The binder covered a patch made mostly of loops on NirD, the small subunit of nitrite reductase from Actinomycetes. Aromatic side chains, a methionine and exposed backbone lay there alongside several charged residues.

Target sequence: MGGTVVEIASADGWTPVCRLDDLIPGRGVAALVDGAQVAVFRGLGDEVYAVGNLDPFSGAYVISRGIVGSRGGVPMVMSPMYKEAFDLRTGLCLDADDEAVALPVYQVRVQTAVAAEVG

Starting minibinder, 92 residues: SLIKELKEVLEENGVDLKKVKEYYKEGKGYDKEVGKEIKKRFMHLTKPQAFGTARFIKRILKALEENEGNEEIVEEMNKENLEHAIKILKQQ

Backbone model:
């Protein structure tokens, strides 16, 4: 078992969700962590973000299918349904003028698999 | 037709599509006024859902304008999103 694994903090420690090499910049993956759908994205290099997959504007679980970009140096993801943008570090909607709307943000880490010996 | 079905769900619930189109043409105040109308007529939607639906309708109107009113092209390009919008509007 080789490679680098992306893990999300969970009730029982850390839940592995994918290999880092499976994350393509500008694209996300969806994972299930403690019963919640989490969207996981890769920025430049080993930078990884995890936010809720539920788009509160559409009510659809589609954030992982969103378009990753940047707005004024702020990494963000744009929902594919209604195109609302969310800050990947804070979860806050960047386009909501009338109401503060946010995705939950999850603690994520990148772990090298060779750190553990496998029998 | 998904666009026809969307129009029907909105009208059956009291949304005046003429006013929606008027706000669209003006450009100013659309999100606020149409979002409030959607929230008023579809109380089961959260406020973000109502305003998101209003913005989606605006995108459909723009797509129709860009495609000379061709509903078949706009429906094909937006099928999943149209089906979703209709579904949440009907969930009362």
């Amino acid at each position: 078992m080789g490679g680098t694994v992306v893990e999300i903090a969970s009730a029982d420690g850390w839940t592995p969700v994918c290999r880092l090499d499976d994350l393509i910049p500008g694209r996300g993956v969806a994972a299930l962590v403690d019963g919640a759908q989490v969207a996981v994205f890769r920025g430049l290099g080993d930078e990884v973000y995890a936010v809720g997959n539920l788009d509160p504007f559409s009510g659809a679980y589609v954030i992982s299918r969103g378009i990753v970009g940047s707005r004024g140096g702020v990494p963000m993801v744009m929902s594919p349904m209604y195109k609302e943008a969310f800050d990947l570090r804070t979860g806050l909607c960047l386009d909501a003028d009338d109401e503060a709307v946010a995705l939950p943000v999850y603690q994520v880490r990148v772990q090298t698999a060779v750190a553990a010996e496998v029998g | 037709s998904l666009i026809k079905e969307l129009k029907e769900v909105l009208e059956e619930n009291g949304v005046d599509l003429k006013k929606v189109k008027e706000y669209y043409k003006e450009g100013k105040g659309y999100d606020k006024e149409v979002g409030k109308e959607i929230k008023k007529r579809f109380m089961h939607l959260t406020k973000p859902q109502a305003f998101g639906t209003a913005r989606f309708i605006k995108r459909i109107l723009k797509a129709l304008e860009e495609n000379e009113g061709n509903e078949e092209i706009v429906e094909e390009m937006n099928k999943e999103n149209l089906e979703h919008a209709i579904k949440i509007l009907k969930q009362q």

The patch included the target's Pro56 to Ala60 loop and a stretch from Met81 to Glu84. Each step tested one swap in the working design, the best variant up to that point. All structures and changes in binding described here were computed, and none was measured.

## Step 1: Position 51

Phe51→Leu, in the binder's fourth helix, raised predicted affinity. The starting design could not be placed reliably on NirD, whereas Leu51 rested against the target's Phe57. A smaller hydrophobic side chain may have fitted more easily beside that ring. The swap was kept.

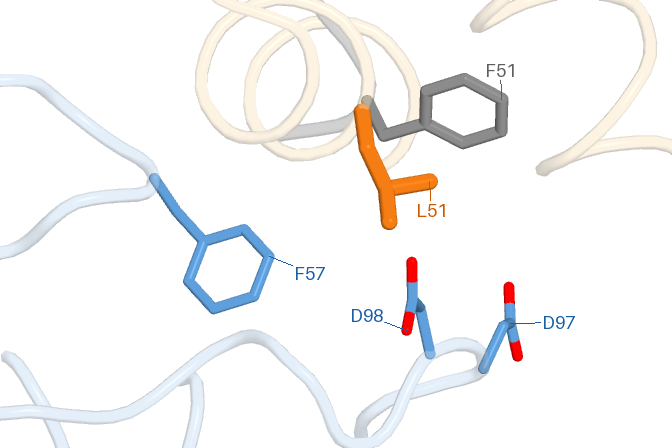
Phe51→Leu near the target's Phe57, Asp97 and Asp98, with the old side chain in gray, the new one in orange and target residues in blue. Each close-up shows one of several predicted models, with close polar atoms joined by dashes; the text counts only contacts that most of the models share.

## Step 2: Position 49

Computed binding fell sharply with Gln49→Phe, also in helix 4. Glutamine had brushed the target loop from Pro56 to Gly59, but the variant had no dependable binding position. A rigid ring may have been hard to accommodate there.

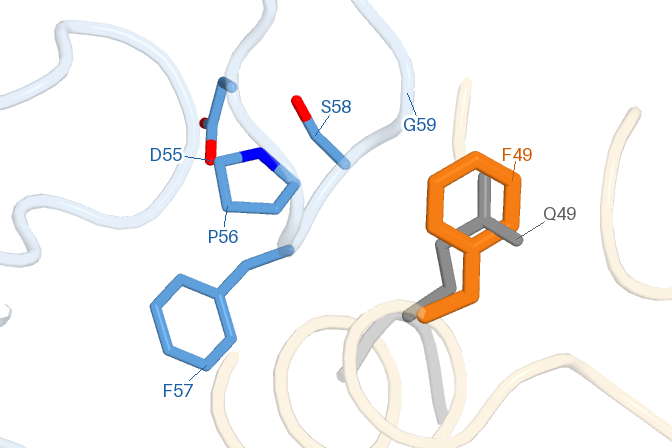
Gln49→Phe beside the target's Asp55 to Gly59.

## Step 3: Position 49

Gln49→Met was predicted to strengthen binding and joined the working design. Where glutamine had only grazed the loop, methionine packed against the target's Ser58 and Gly59. Its flexible, nonpolar chain could probably follow the surface in a way that phenylalanine could not.

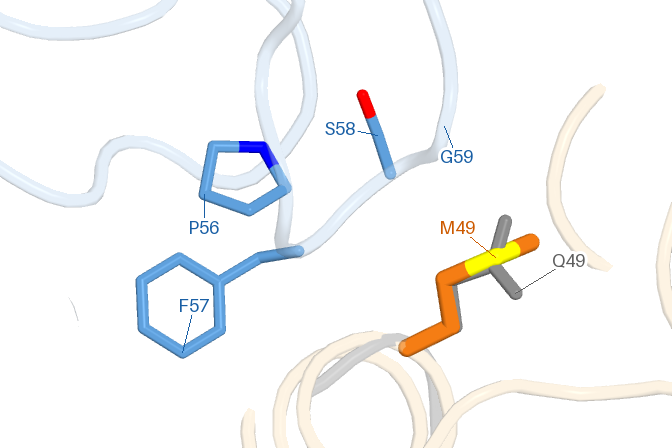
Gln49→Met beside the target's Pro56, Phe57, Ser58 and Gly59.

## Step 4: Position 85

Ala85→Phe, in helix 5, was expected to reduce affinity greatly. Alanine had lightly touched the target's Tyr82, while phenylalanine leaned on its Ser58. Binder Arg55 gained contact with target Tyr82 and binder Arg59 lost contact with target Lys83, suggesting that the bulk shifted the interface.

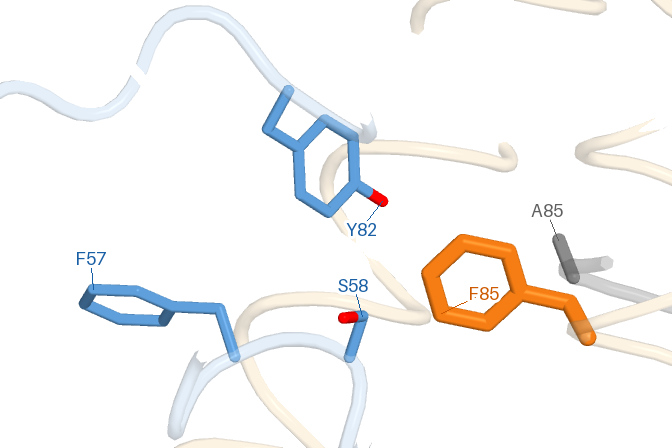
Ala85→Phe with the target's Phe57, Ser58 and Tyr82.

## Step 5: Position 84

Predicted affinity was much lower with His84→Asn. This helix 5 histidine had hydrogen-bonded to the backbone of the target's Ser58 and packed against its Ser58, Met81 and Tyr82. Asparagine left the binder's placement uncertain, perhaps because an amide can form hydrogen bonds but cannot replace a ring's packing.

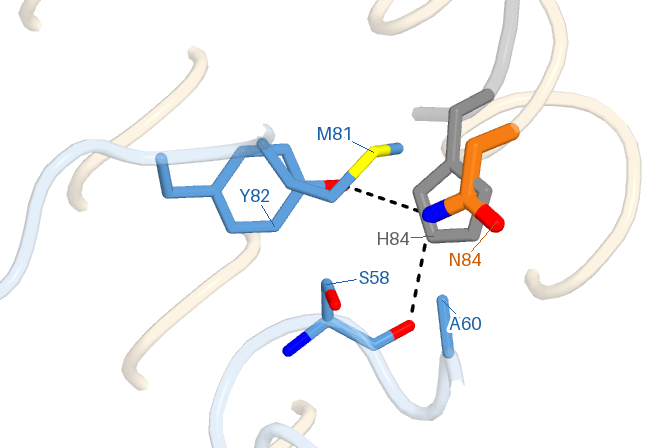
His84→Asn among the target's Ser58, Ala60, Met81 and Tyr82.

## Step 6: Position 59

Arg59→Tyr, in helix 4, was predicted to weaken binding. Arginine had lain against the target's Lys83, whereas tyrosine found no lasting partner, possibly for lack of flexibility. A new contact between binder Pro48 and target Val101 did not make up the difference.

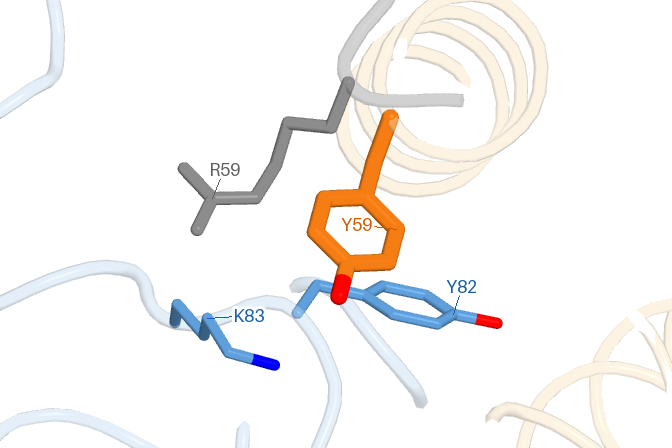
Arg59→Tyr near the target's Tyr82 and Lys83.

## Step 7: Position 53

Thr53→Ile, in helix 4, sent computed binding far down. Threonine had skimmed the target's Phe57 and Tyr82, and isoleucine skimmed only Tyr82. Packing was also lost between binder Arg59 and target Lys83, and between binder His84 and target Ser58, so the larger residue may have nudged both helices.

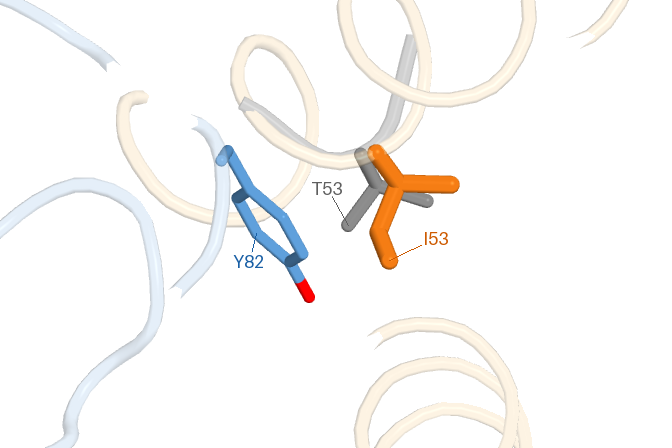
Thr53→Ile next to the target's Tyr82.

## Step 8: Position 81

Asn81→Leu, in helix 5, was predicted to be strongly deleterious. Asparagine had packed against the target's Met81 and hydrogen-bonded to its backbone. With leucine, no reliable complex emerged, and its bulkier, forked end may have fitted poorly.

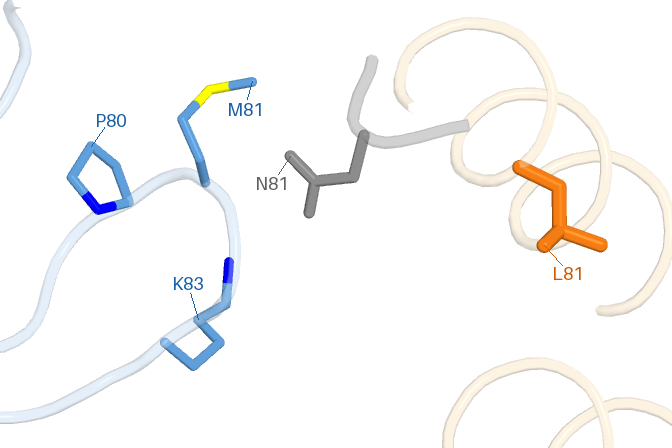
Asn81→Leu overlaid on the earlier design's pose, with the target's Pro80, Met81 and Lys83.

## Step 9: Position 88

A large drop in predicted affinity followed Ile88→Trp in helix 5. Isoleucine had just reached the target's Ser58 and Tyr82, and the variant had no settled position. Light contact apparently did not mean there was room for a double ring.

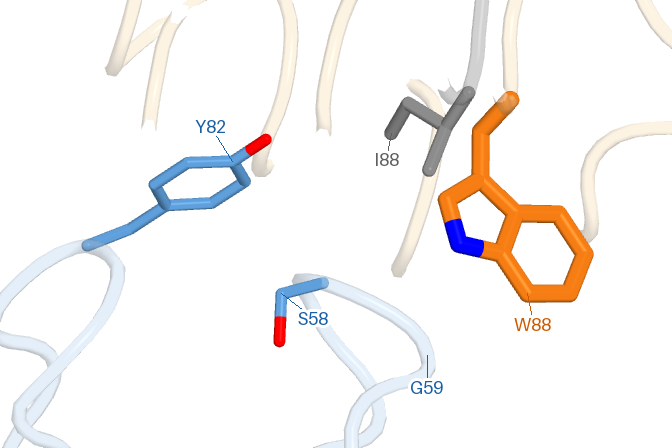
Ile88→Trp near the target's Ser58, Gly59 and Tyr82.

## Step 10: Position 84

His84→Lys was expected to reduce affinity severely. Histidine's contacts with both target loops gave way to an uncertain complex. A flexible, charged chain was probably a poor substitute for a flat ring that both packed and hydrogen-bonded.

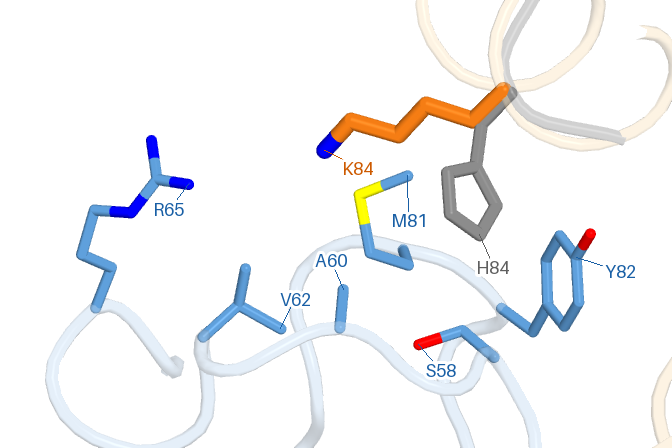
His84→Lys overlaid on the earlier design's pose, with target residues including Ser58, Arg65, Met81 and Tyr82.

## Step 11: Position 49

With Met49→His, computed binding dropped steeply. Methionine had lain along the target's Ser58 and Gly59, but the histidine variant could not be placed with confidence. Like phenylalanine earlier, it suggested that rings suited this spot poorly.

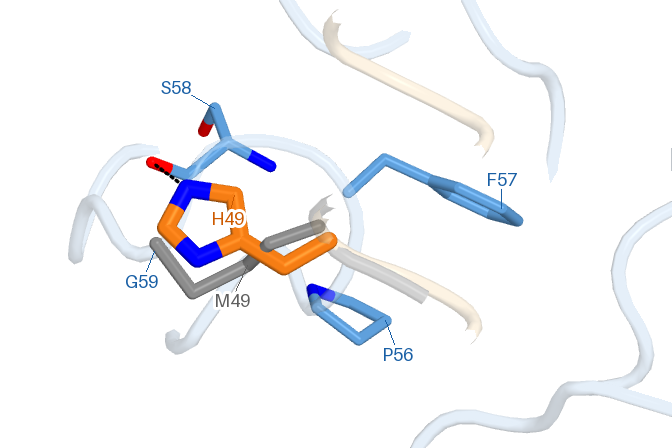
Met49→His beside the target's Pro56 to Gly59.

## Step 12: Position 52

Gly52→Trp, in helix 4, made predicted affinity far lower. Glycine had been in faint contact with the target's Phe57 and Tyr82, and tryptophan left no convincing bound arrangement. Its bulk probably held the helix away from those rings.

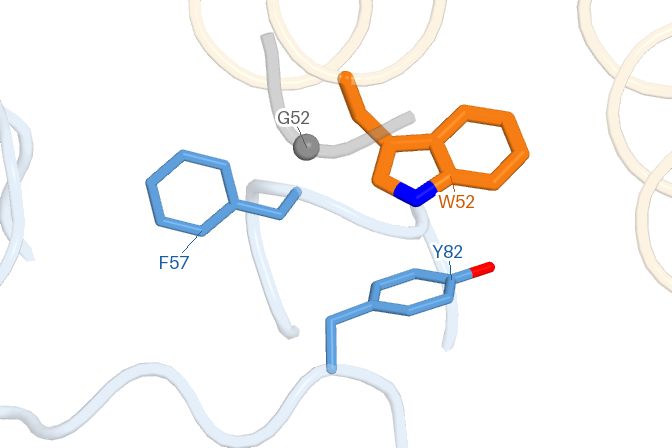
Gly52→Trp with the target's Phe57 and Tyr82.

## Step 13: Position 84

His84→Ser was predicted to weaken binding greatly, and the binder's position became unclear. Serine was probably too short to span the target's Ser58, Met81 and Tyr82 as histidine had. As with asparagine and lysine, polarity alone seemed insufficient.

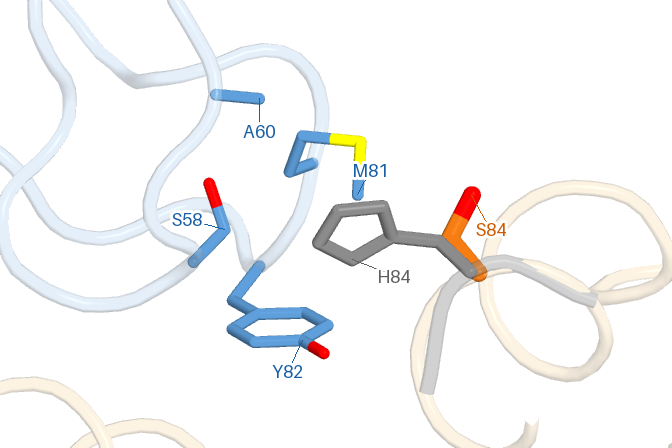
His84→Ser among the target's Ser58, Ala60, Met81 and Tyr82.

## Step 14: Position 55

Computed binding went down heavily with Arg55→Val in helix 4. Arginine had packed against the target's Glu84 and Asp95, forming a salt bridge with the first and a hydrogen bond to the backbone of the second. Short, uncharged valine held no consistent contact, although binder Pro48 picked up target Val101.

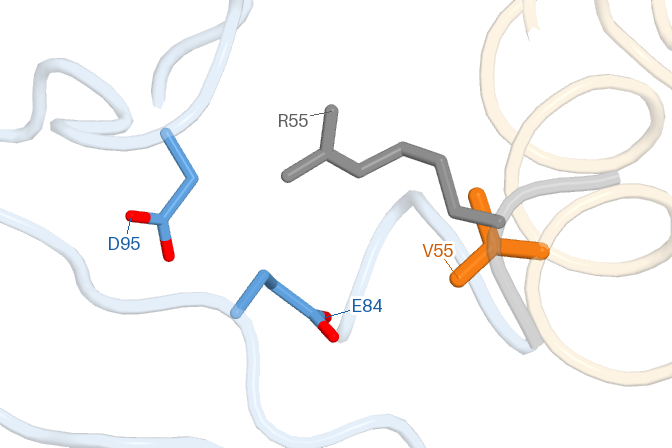
Arg55→Val near the target's Glu84 and Asp95.

## Step 15: Position 59

Arg59→Glu lowered predicted affinity. A negative charge might seem a natural match for the target's Lys83, yet glutamate made no stable contact where arginine had packed. Taken with the tyrosine result, this hinted that a long, flexible chain mattered more than charge pairing.

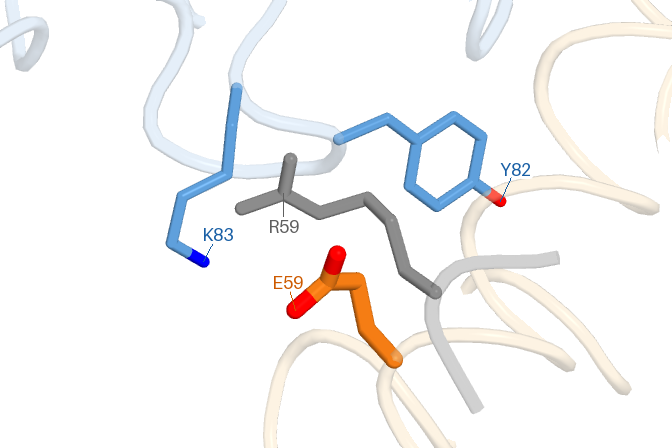
Arg59→Glu near the target's Tyr82 and Lys83.

## Step 16: Position 81

Asn81→Ala was expected to enhance affinity greatly and was carried forward. Alanine gave up the hydrogen bond to the target's Met81 backbone but packed against both Met81 and Tyr82. Binder Glu80 gained contact with target Met81, while binder Pro48 lost contact with target Phe57. Given the leucine result, small size probably let the helix settle closer.

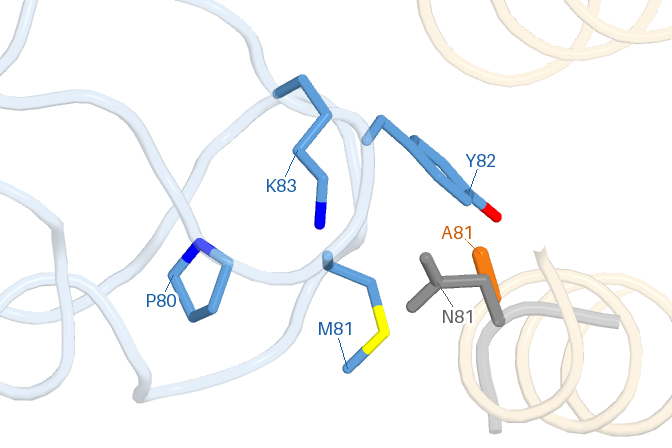
Asn81→Ala beside the target's Pro80, Met81, Tyr82 and Lys83.

## Step 17: Position 52

Gly52→Leu was predicted to be highly deleterious. Glycine's light touch on the target's Phe57 and Tyr82 gave way to an unreliable placement. Even a side chain much smaller than tryptophan's appeared too large here.

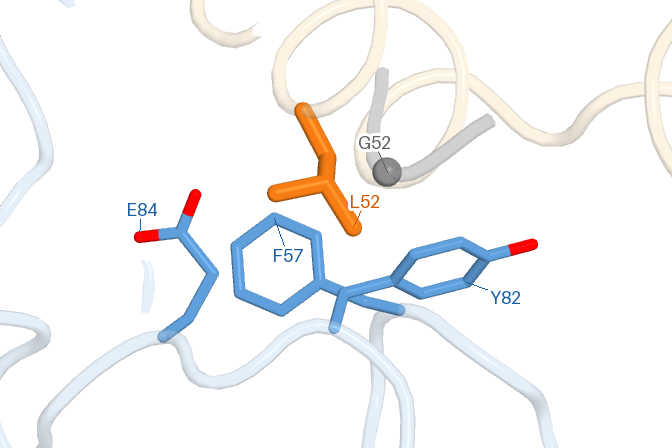
Gly52→Leu with the target's Phe57, Tyr82 and Glu84.

## What NirD wants from a binder

The best variant in the series carried Gln49→Met + Phe51→Leu + Asn81→Ala. Its predicted affinity was far higher than the starting design's, and its interface was modelled with confidence.

Final sequence: SLIKELKEVLEENGVDLKKVKEYYKEGKGYDKEVGKEIKKRFMHLTKPMALGTARFIKRILKALEENEGNEEIVEEMNKEALEHAIKILKQQ

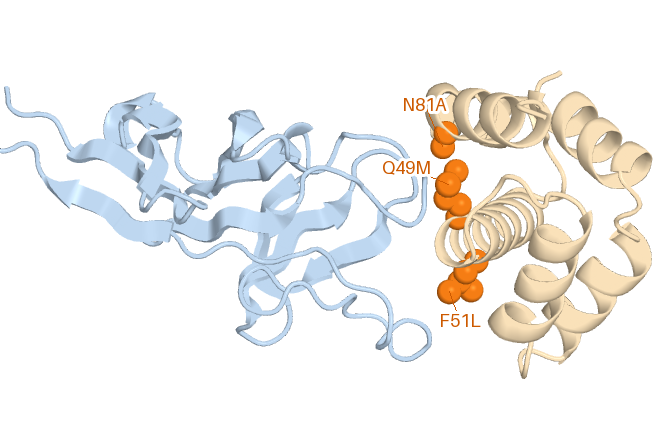
The whole final complex, with the target in pale blue, the binder in pale orange and side chains that differ from the start as orange spheres.

Two binder helices carried the interface. On helix 4, the predictions favored flexible Met49 against the target's Ser58 and Gly59, with a backbone hydrogen bond to its Pro56, and medium-sized, hydrophobic Leu51 against its Phe57. Binder Phe56 rested on target Tyr82. Long arginines were preferred at binder positions 55 and 59, the first forming a salt bridge with target Glu84 and the second lying against target Lys83.

On helix 5, the predictions favored His84, which linked the two target loops and outperformed every replacement tried, and small alanines at positions 81 and 85 against the target's Tyr82. Binder Glu80 added a salt bridge to target Arg65, though neither it nor binder Phe56 was varied.

The main thing to avoid was bulk where the helices approached the target. Predicted binding suffered with rings at binder position 49, leucine at 81, and larger replacements for Gly52, Thr53, Ala85 and Ile88. On this surface, a residue making only light contact was seldom a sign of spare room.